Mutating a minibinder against a bacterial MazF-like toxin

The target was a bacterial protein annotated as programmed cell death toxin MazF like.

Target sequence: MNNLGEGWAFIDTNVWFYAFTGNDPEKHQRAVEVIKRYGKSIQVSTQVINELCLNLKKKADFLEKGIREIIRQFFRKYKVIKPDEETMLLASELRERYRLSFWDSLIVAAALEGEAKILVTEDMHPGLVVEKLKIINPFLP

Starting minibinder: DDDDIFKMLLMAPKLKRELVKALKGTVDVEPIEEVIKTEEFQDIAKRVYKNVVKSDKSGDEDEIFKEWLEEALKELIKLLAKR

All structures and all changes in binding were computed predictions, and none was checked by experiment.

Round 1. F6D/P13N changed the binder's first helix. F6 had nestled among target W16, F20, Q73, K77 and Y78, while P13 had rested against target F20, T21 and H28. Predicted affinity fell, and the starting design remained the running best. The variant had no reliable placement on the target. Both mutations put polar groups where nonpolar rings had covered target F20, which probably cost hydrophobic contact.

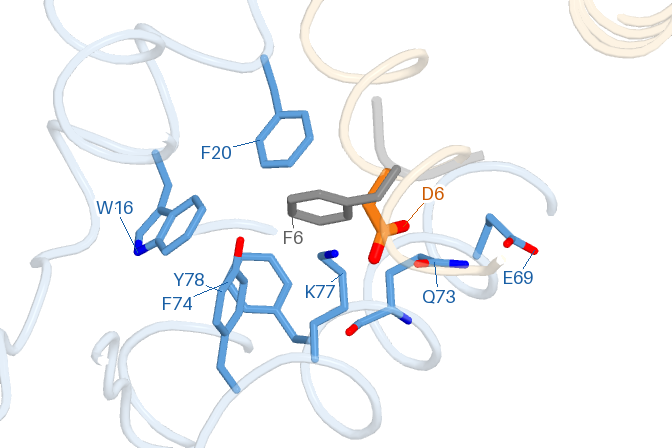
F6D laid onto the earlier pose near target W16, F20 and Y78, with the old side chain gray, the new one orange and target residues blue. Dashes in these pictures mark polar contacts in a single prediction; the text goes by what most predictions agree on, which may be fewer bonds.

Round 2. F6T/L10F replaced the same phenylalanine along with L10, which had lain against target F20 and I35. The pair came out behind in the prediction and was dropped. No dependable complex emerged. Threonine may have been too short to reach the target's aromatic rings, or phenylalanine too bulky for the leucine's place.

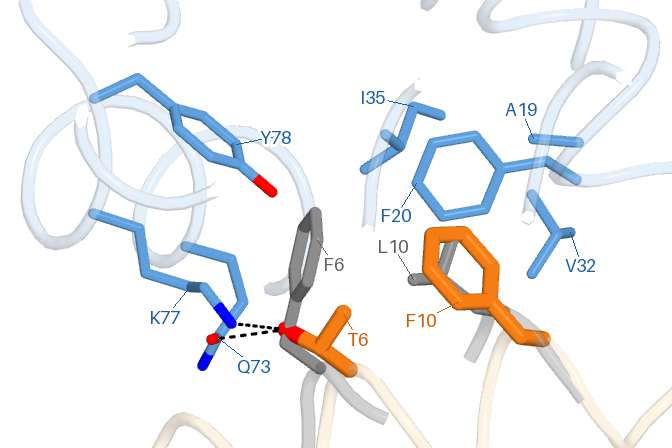
F6T and L10F with target F20, V32, I35 and Y78.

Round 3. D3N/E61R altered two acidic binder residues: D3 had formed a salt bridge with target K77, and E61 with target K36. Predicted binding was reduced, so neither was kept. The binding mode became uncertain. Neutralizing one charge and reversing the other plausibly removed attraction to these lysines, and the arginine may have added repulsion.

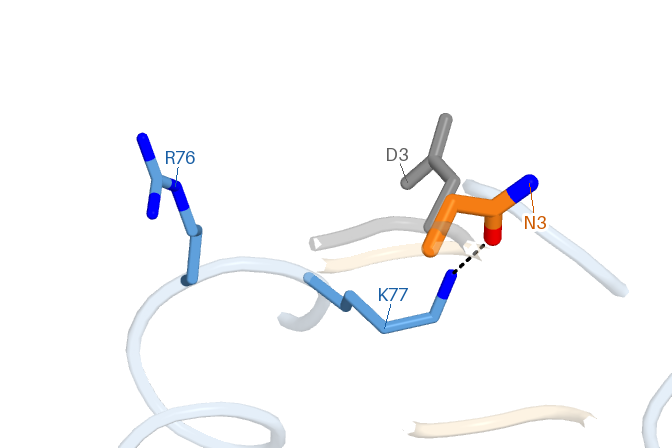
D3N beside target R76 and K77.

Round 4. R17K/D43E preserved both charges. Binder R17 had leaned on target P25, and D43 had paired with target K65. Predicted affinity was lower than for the starting design, which stayed. The model could not settle on a pose, and the old contacts did not explain why such mild substitutions mattered.

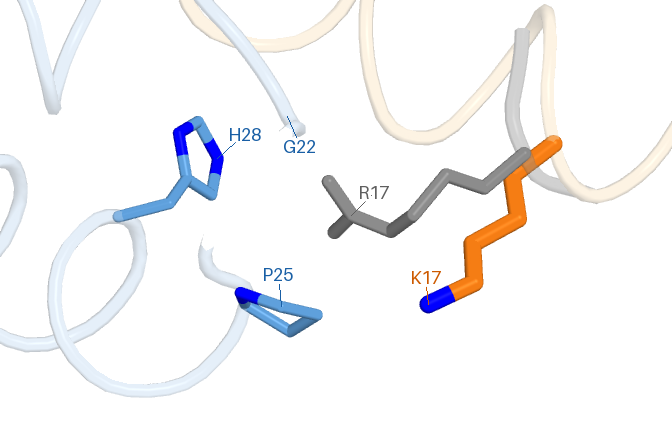
R17K near target G22, P25 and H28.

Round 5. L9I/K37W changed a leucine that had touched target F20 and a lysine that had made a salt bridge with target D61. The variant was inferior by the score and was set aside. Its position on the target was unresolved. Tryptophan could not replace the ion pair, and isoleucine, branched close to the backbone, may have suited the helix less well.

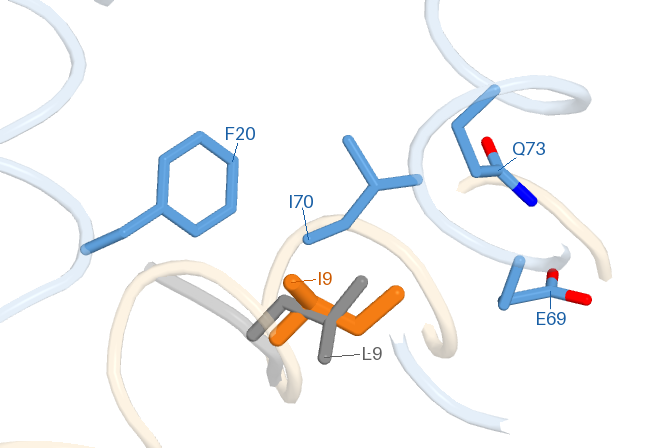
L9I among target F20, E69, I70 and Q73.

Round 6. L9H/K74V again replaced the leucine beside target F20, together with binder K74, which had no lasting contact with the target. Predicted affinity rose, and this became the running best. H9 kept the contact with F20, reached target I70 and hydrogen-bonded to target E69. Binder L10 traded target I35 for A19, while binder K37 and E39 settled against target D61 and L63, respectively. Histidine offers both a flat ring and polar nitrogens, which seemed to suit this border between hydrophobic and acidic surface. V74 stayed off the interface, but an indirect contribution could not be excluded.

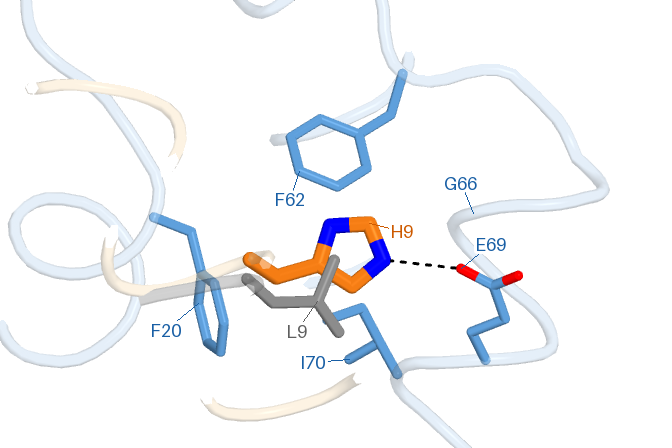
L9H surrounded by target F20, F62, G66, E69 and I70.

Round 7. F6Y/D43E added a hydroxyl to binder F6, whose aromatic neighbors now included target F74, and lengthened the aspartate paired with target K65. Predicted affinity fell sharply, and the round 6 design was retained. No trustworthy pose was found. The hydroxyl may have been hard to bury, but D43E had also been part of the loss in round 4, so either could have been responsible.

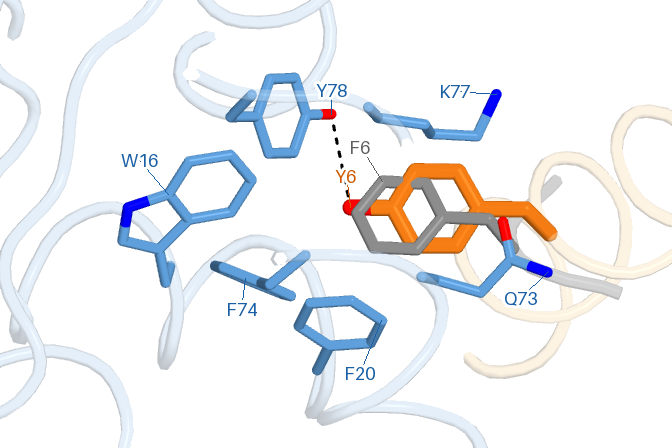
F6Y with target W16, F20, F74 and Y78.

Round 8. P13N was tried alone, removing the proline that had sat against target F20, T21 and H28. The variant came out far behind in the prediction and was discarded. It no longer docked in a well-defined way, and here a single mutation was enough. Proline's compact nonpolar ring, or the shape it imposed on the helix, probably fitted this site in a way asparagine could not.

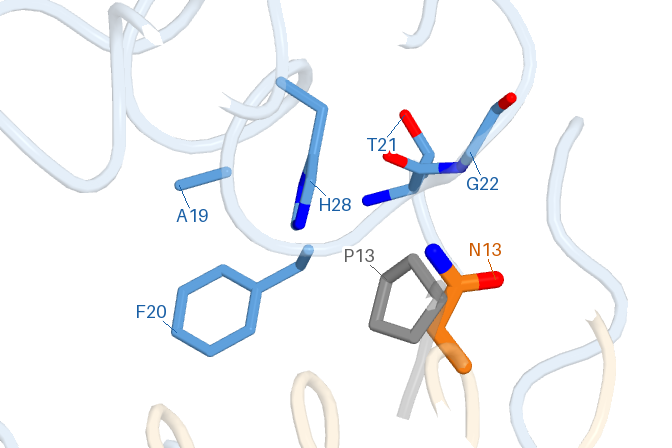
P13N laid onto the earlier pose near target F20, T21 and H28.

Round 9. Q42H/L76F changed a glutamine in the binder's third helix that had only grazed target D61 and L63, and a leucine with no regular target contact. Predicted binding was essentially unchanged, so the running best stood. H42 lay against target L63 and K65 and hydrogen-bonded to target E69, binder L10 regained target I35, and F76 stayed clear of the target. The added contacts either counted for little or were offset by L76F.

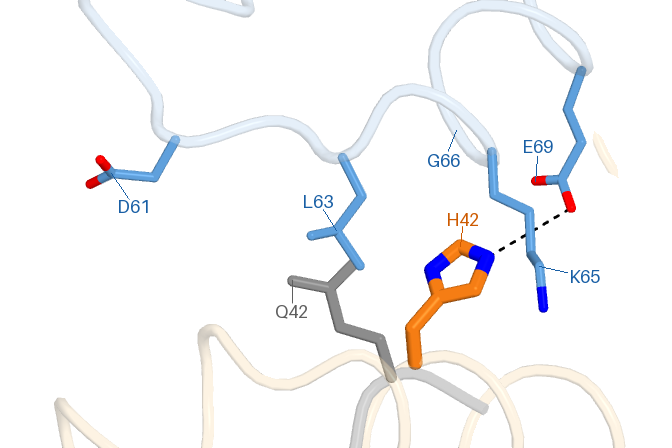
Q42H near target L63, K65 and E69.

Round 10. D3E/E39P lengthened the binder's partner for target K77 and replaced E39, which had touched target L63 and formed a salt bridge with target K65. Predicted affinity was much lower, and both mutations were dropped. The complex could not be modelled with confidence. Proline removed a charge and may have distorted the third helix, making it the likelier cause, though it was not tested alone.

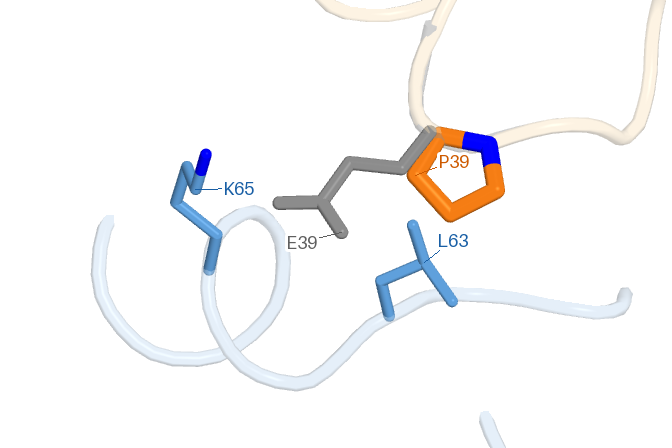
E39P laid onto the earlier pose beside target L63 and K65.

Round 11. F6Y/L10Y put tyrosines in place of binder F6, in the target's aromatic cluster, and L10, then against target A19 and F20. The result was far inferior by the score and was not carried forward. No clear binding mode remained. Extra bulk and hydroxyl groups probably crowded this largely hydrophobic patch.

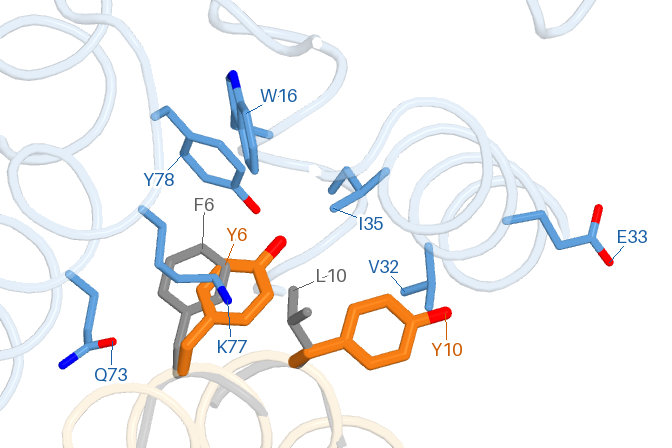
F6Y and L10Y laid onto the earlier pose near target W16, V32, I35 and Y78.

Round 12. Q42H/Y49F revisited the glutamine at the fringe of target D61 and L63, this time with binder Y49, which had made no persistent target contact. Predicted binding was improved, and both mutations entered the running best. H42 again met target L63 and K65 and hydrogen-bonded to target E69, and binder E39 now also lay along K65. F49 remained off the interface. Because the same histidine contacts had brought no gain in round 9, the second mutation seemed to matter, perhaps through the binder's own packing.

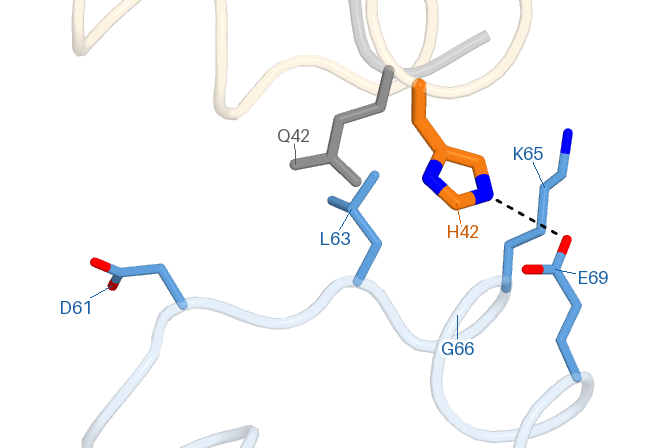
Q42H with target D61, L63, K65 and E69.

Round 13. D43L alone replaced the binder aspartate that had formed a salt bridge with target K65. Predicted affinity fell, and the aspartate was kept. Leucine only brushed K65. Binder E39 lost its close fit against that lysine, and H42 its fit against both K65 and target L63. The ion pair apparently helped hold this stretch of the third helix to the target.

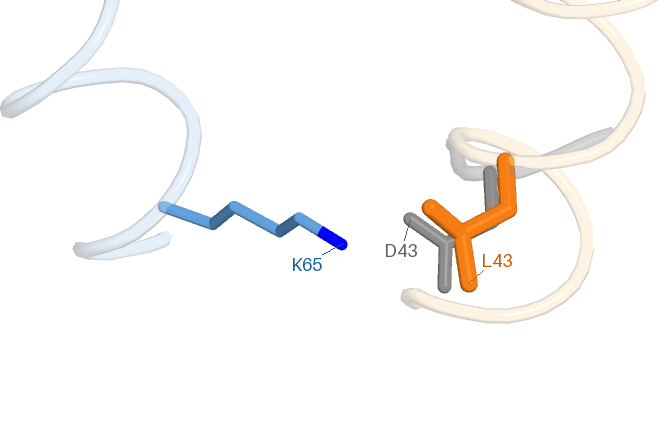
D43L beside target K65.

Round 14. D2W/P13Y introduced large aromatics into the first helix. Binder D2 had made a salt bridge with target R76 and a backbone hydrogen bond with target Q73, and P13 had adjoined target F20, T21 and H28. Predicted binding was greatly reduced, leaving the round 12 design in place. The pose was indeterminate. Losing the proline had been costly in round 8, and losing the charge facing R76 may have added to the damage.

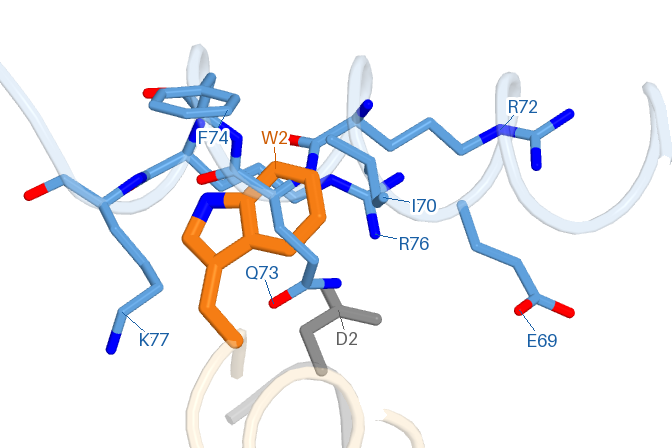
D2W laid onto the earlier pose near target Q73, R76 and K77.

Round 15. D3Y/K37D changed the binder's salt-bridge partners for target K77 and D61, respectively. The pair came out well behind in the prediction and was rejected. It had no credible docked position. Tyrosine offered K77 no negative charge, and D37 would have faced another aspartate, so lost attraction and new repulsion were both plausible causes.

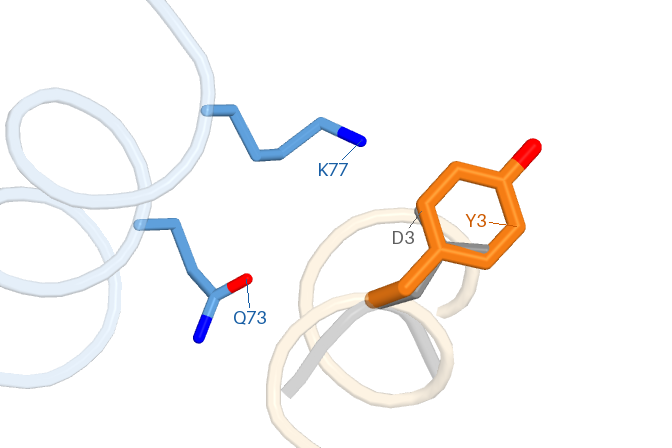
D3Y laid onto the earlier pose beside target Q73 and K77.

Round 16. H42L/E71A replaced the histidine that had touched target L63 and K65 and hydrogen-bonded to target E69, along with binder E71, which had no stable target contact. Predicted affinity was lower, and the running best did not change. L42 made only glancing contact with L63, while binder E39 and K46 lost their close fit against target K65 and E69, respectively. Leucine's inability to hydrogen-bond probably loosened this polar region, although E71A may have contributed.

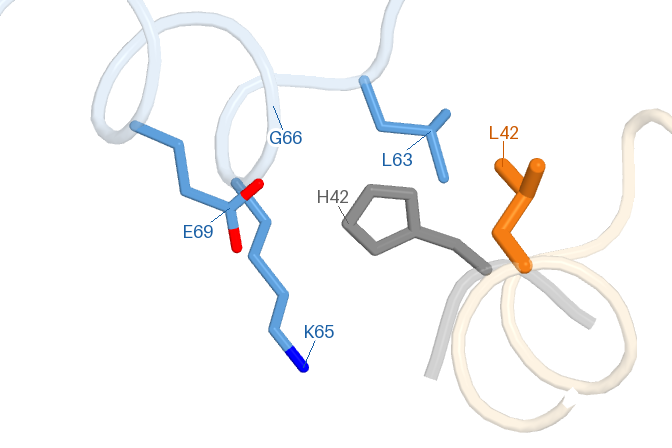
H42L near target L63, K65 and E69.

Round 17. F6M alone exchanged the binder ring that had sat among target W16, F20, Q73, K77 and Y78. The variant was superior by the score and became the running best. M6 kept F20, Q73 and K77, lost steady contact with W16 and Y78, and gained a backbone hydrogen bond with Q73. Binder I5 now reached Q73 too, and L10 reached target V32 and I35. Methionine is hydrophobic but slender and flexible, and it may have let the helix seat more closely. The aspartate, threonine and tyrosine tried here had all been more polar.

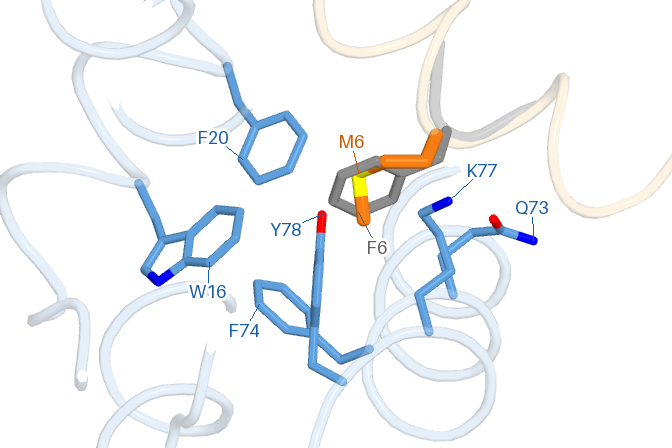
F6M among target W16, F20, Q73, K77 and Y78.

Round 18. L10Y/H42R changed both contact helices. Binder L10 had been enclosed by target A19, F20, V32 and I35, with a backbone hydrogen bond to target H28, and H42 had touched target K65 and hydrogen-bonded to target E69. Predicted affinity fell steeply, so the round 17 design stayed. The model gave no firm placement. As in rounds 2 and 11, an aromatic ring may have overfilled the leucine's site, and arginine also brought a positive charge near K65.

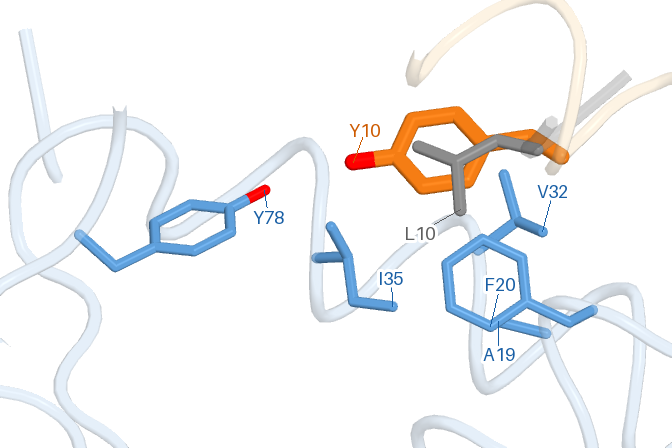
L10Y with target A19, F20, V32 and I35.

Round 19. K21E/A22K changed neighboring residues in the binder's first helix, neither of which had been in sustained contact with the target. Predicted affinity was higher, and both were kept. E21 and K22 made no steady target contacts either, so the interface did not explain the gain. An effect on helix stability or charge distribution was possible.

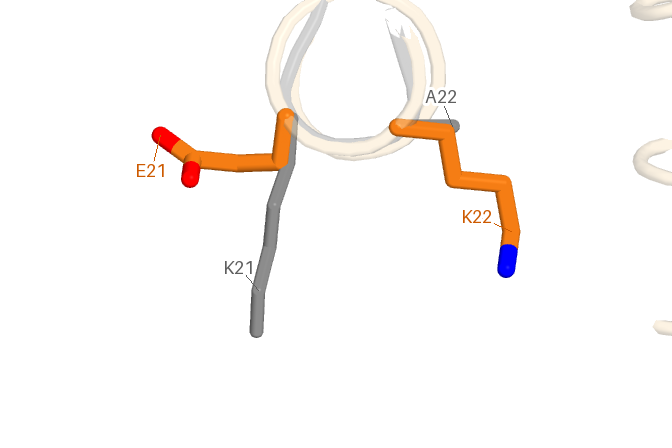
K21E and A22K, with no target residue close enough to be drawn.

The best design overall was that of round 19, carrying F6M/L9H/K21E/A22K/Q42H/Y49F/K74V. It came out far ahead of the starting design in the prediction, with a confidently modelled interface in which M6 again touched target Y78.

Final sequence: DDDDIMKMHLMAPKLKRELVEKLKGTVDVEPIEEVIKTEEFHDIAKRVFKNVVKSDKSGDEDEIFKEWLEEALVELIKLLAKR

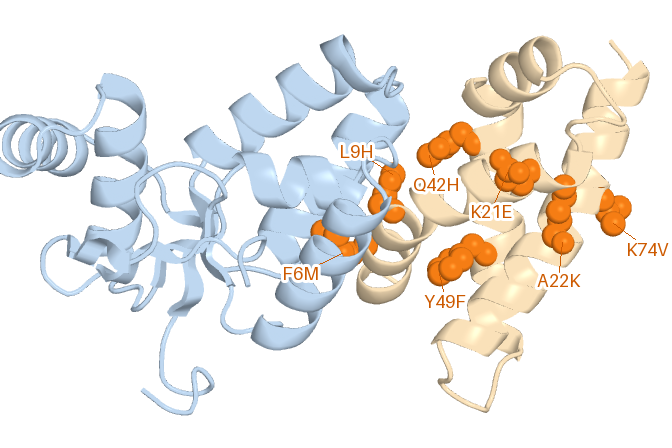
The final complex, with the target pale blue, the binder pale orange and the side chains that differ from the start as orange spheres.

The predictions favored a binder whose first helix covered target F20 with side chains of moderate size: flexible methionine at position 6, histidine at 9, leucine at 10 and proline at 13. Histidine 9 also served target E69, and leucine 10 filled the space by target A19, V32 and I35. Single mutations supported methionine over phenylalanine at 6 and proline over asparagine at 13.

Around that core, the favored designs matched the target's charges. Binder D2 faced target R76, E39 and D43 faced K65, and E61 faced K36, while binder K37 and K46 paired with target D61 and E69. Histidine at 42 provided a further hydrogen bond to E69. Among these residues, only the value of D43 was shown by a single mutation.

The predictions disfavored aspartate, threonine or tyrosine at 6, aromatic rings at 10, replacement of proline 13, proline at 39, and removal or reversal of the paired charges. Most of those warnings came from double mutations, so they applied more firmly to the combinations than to any one residue.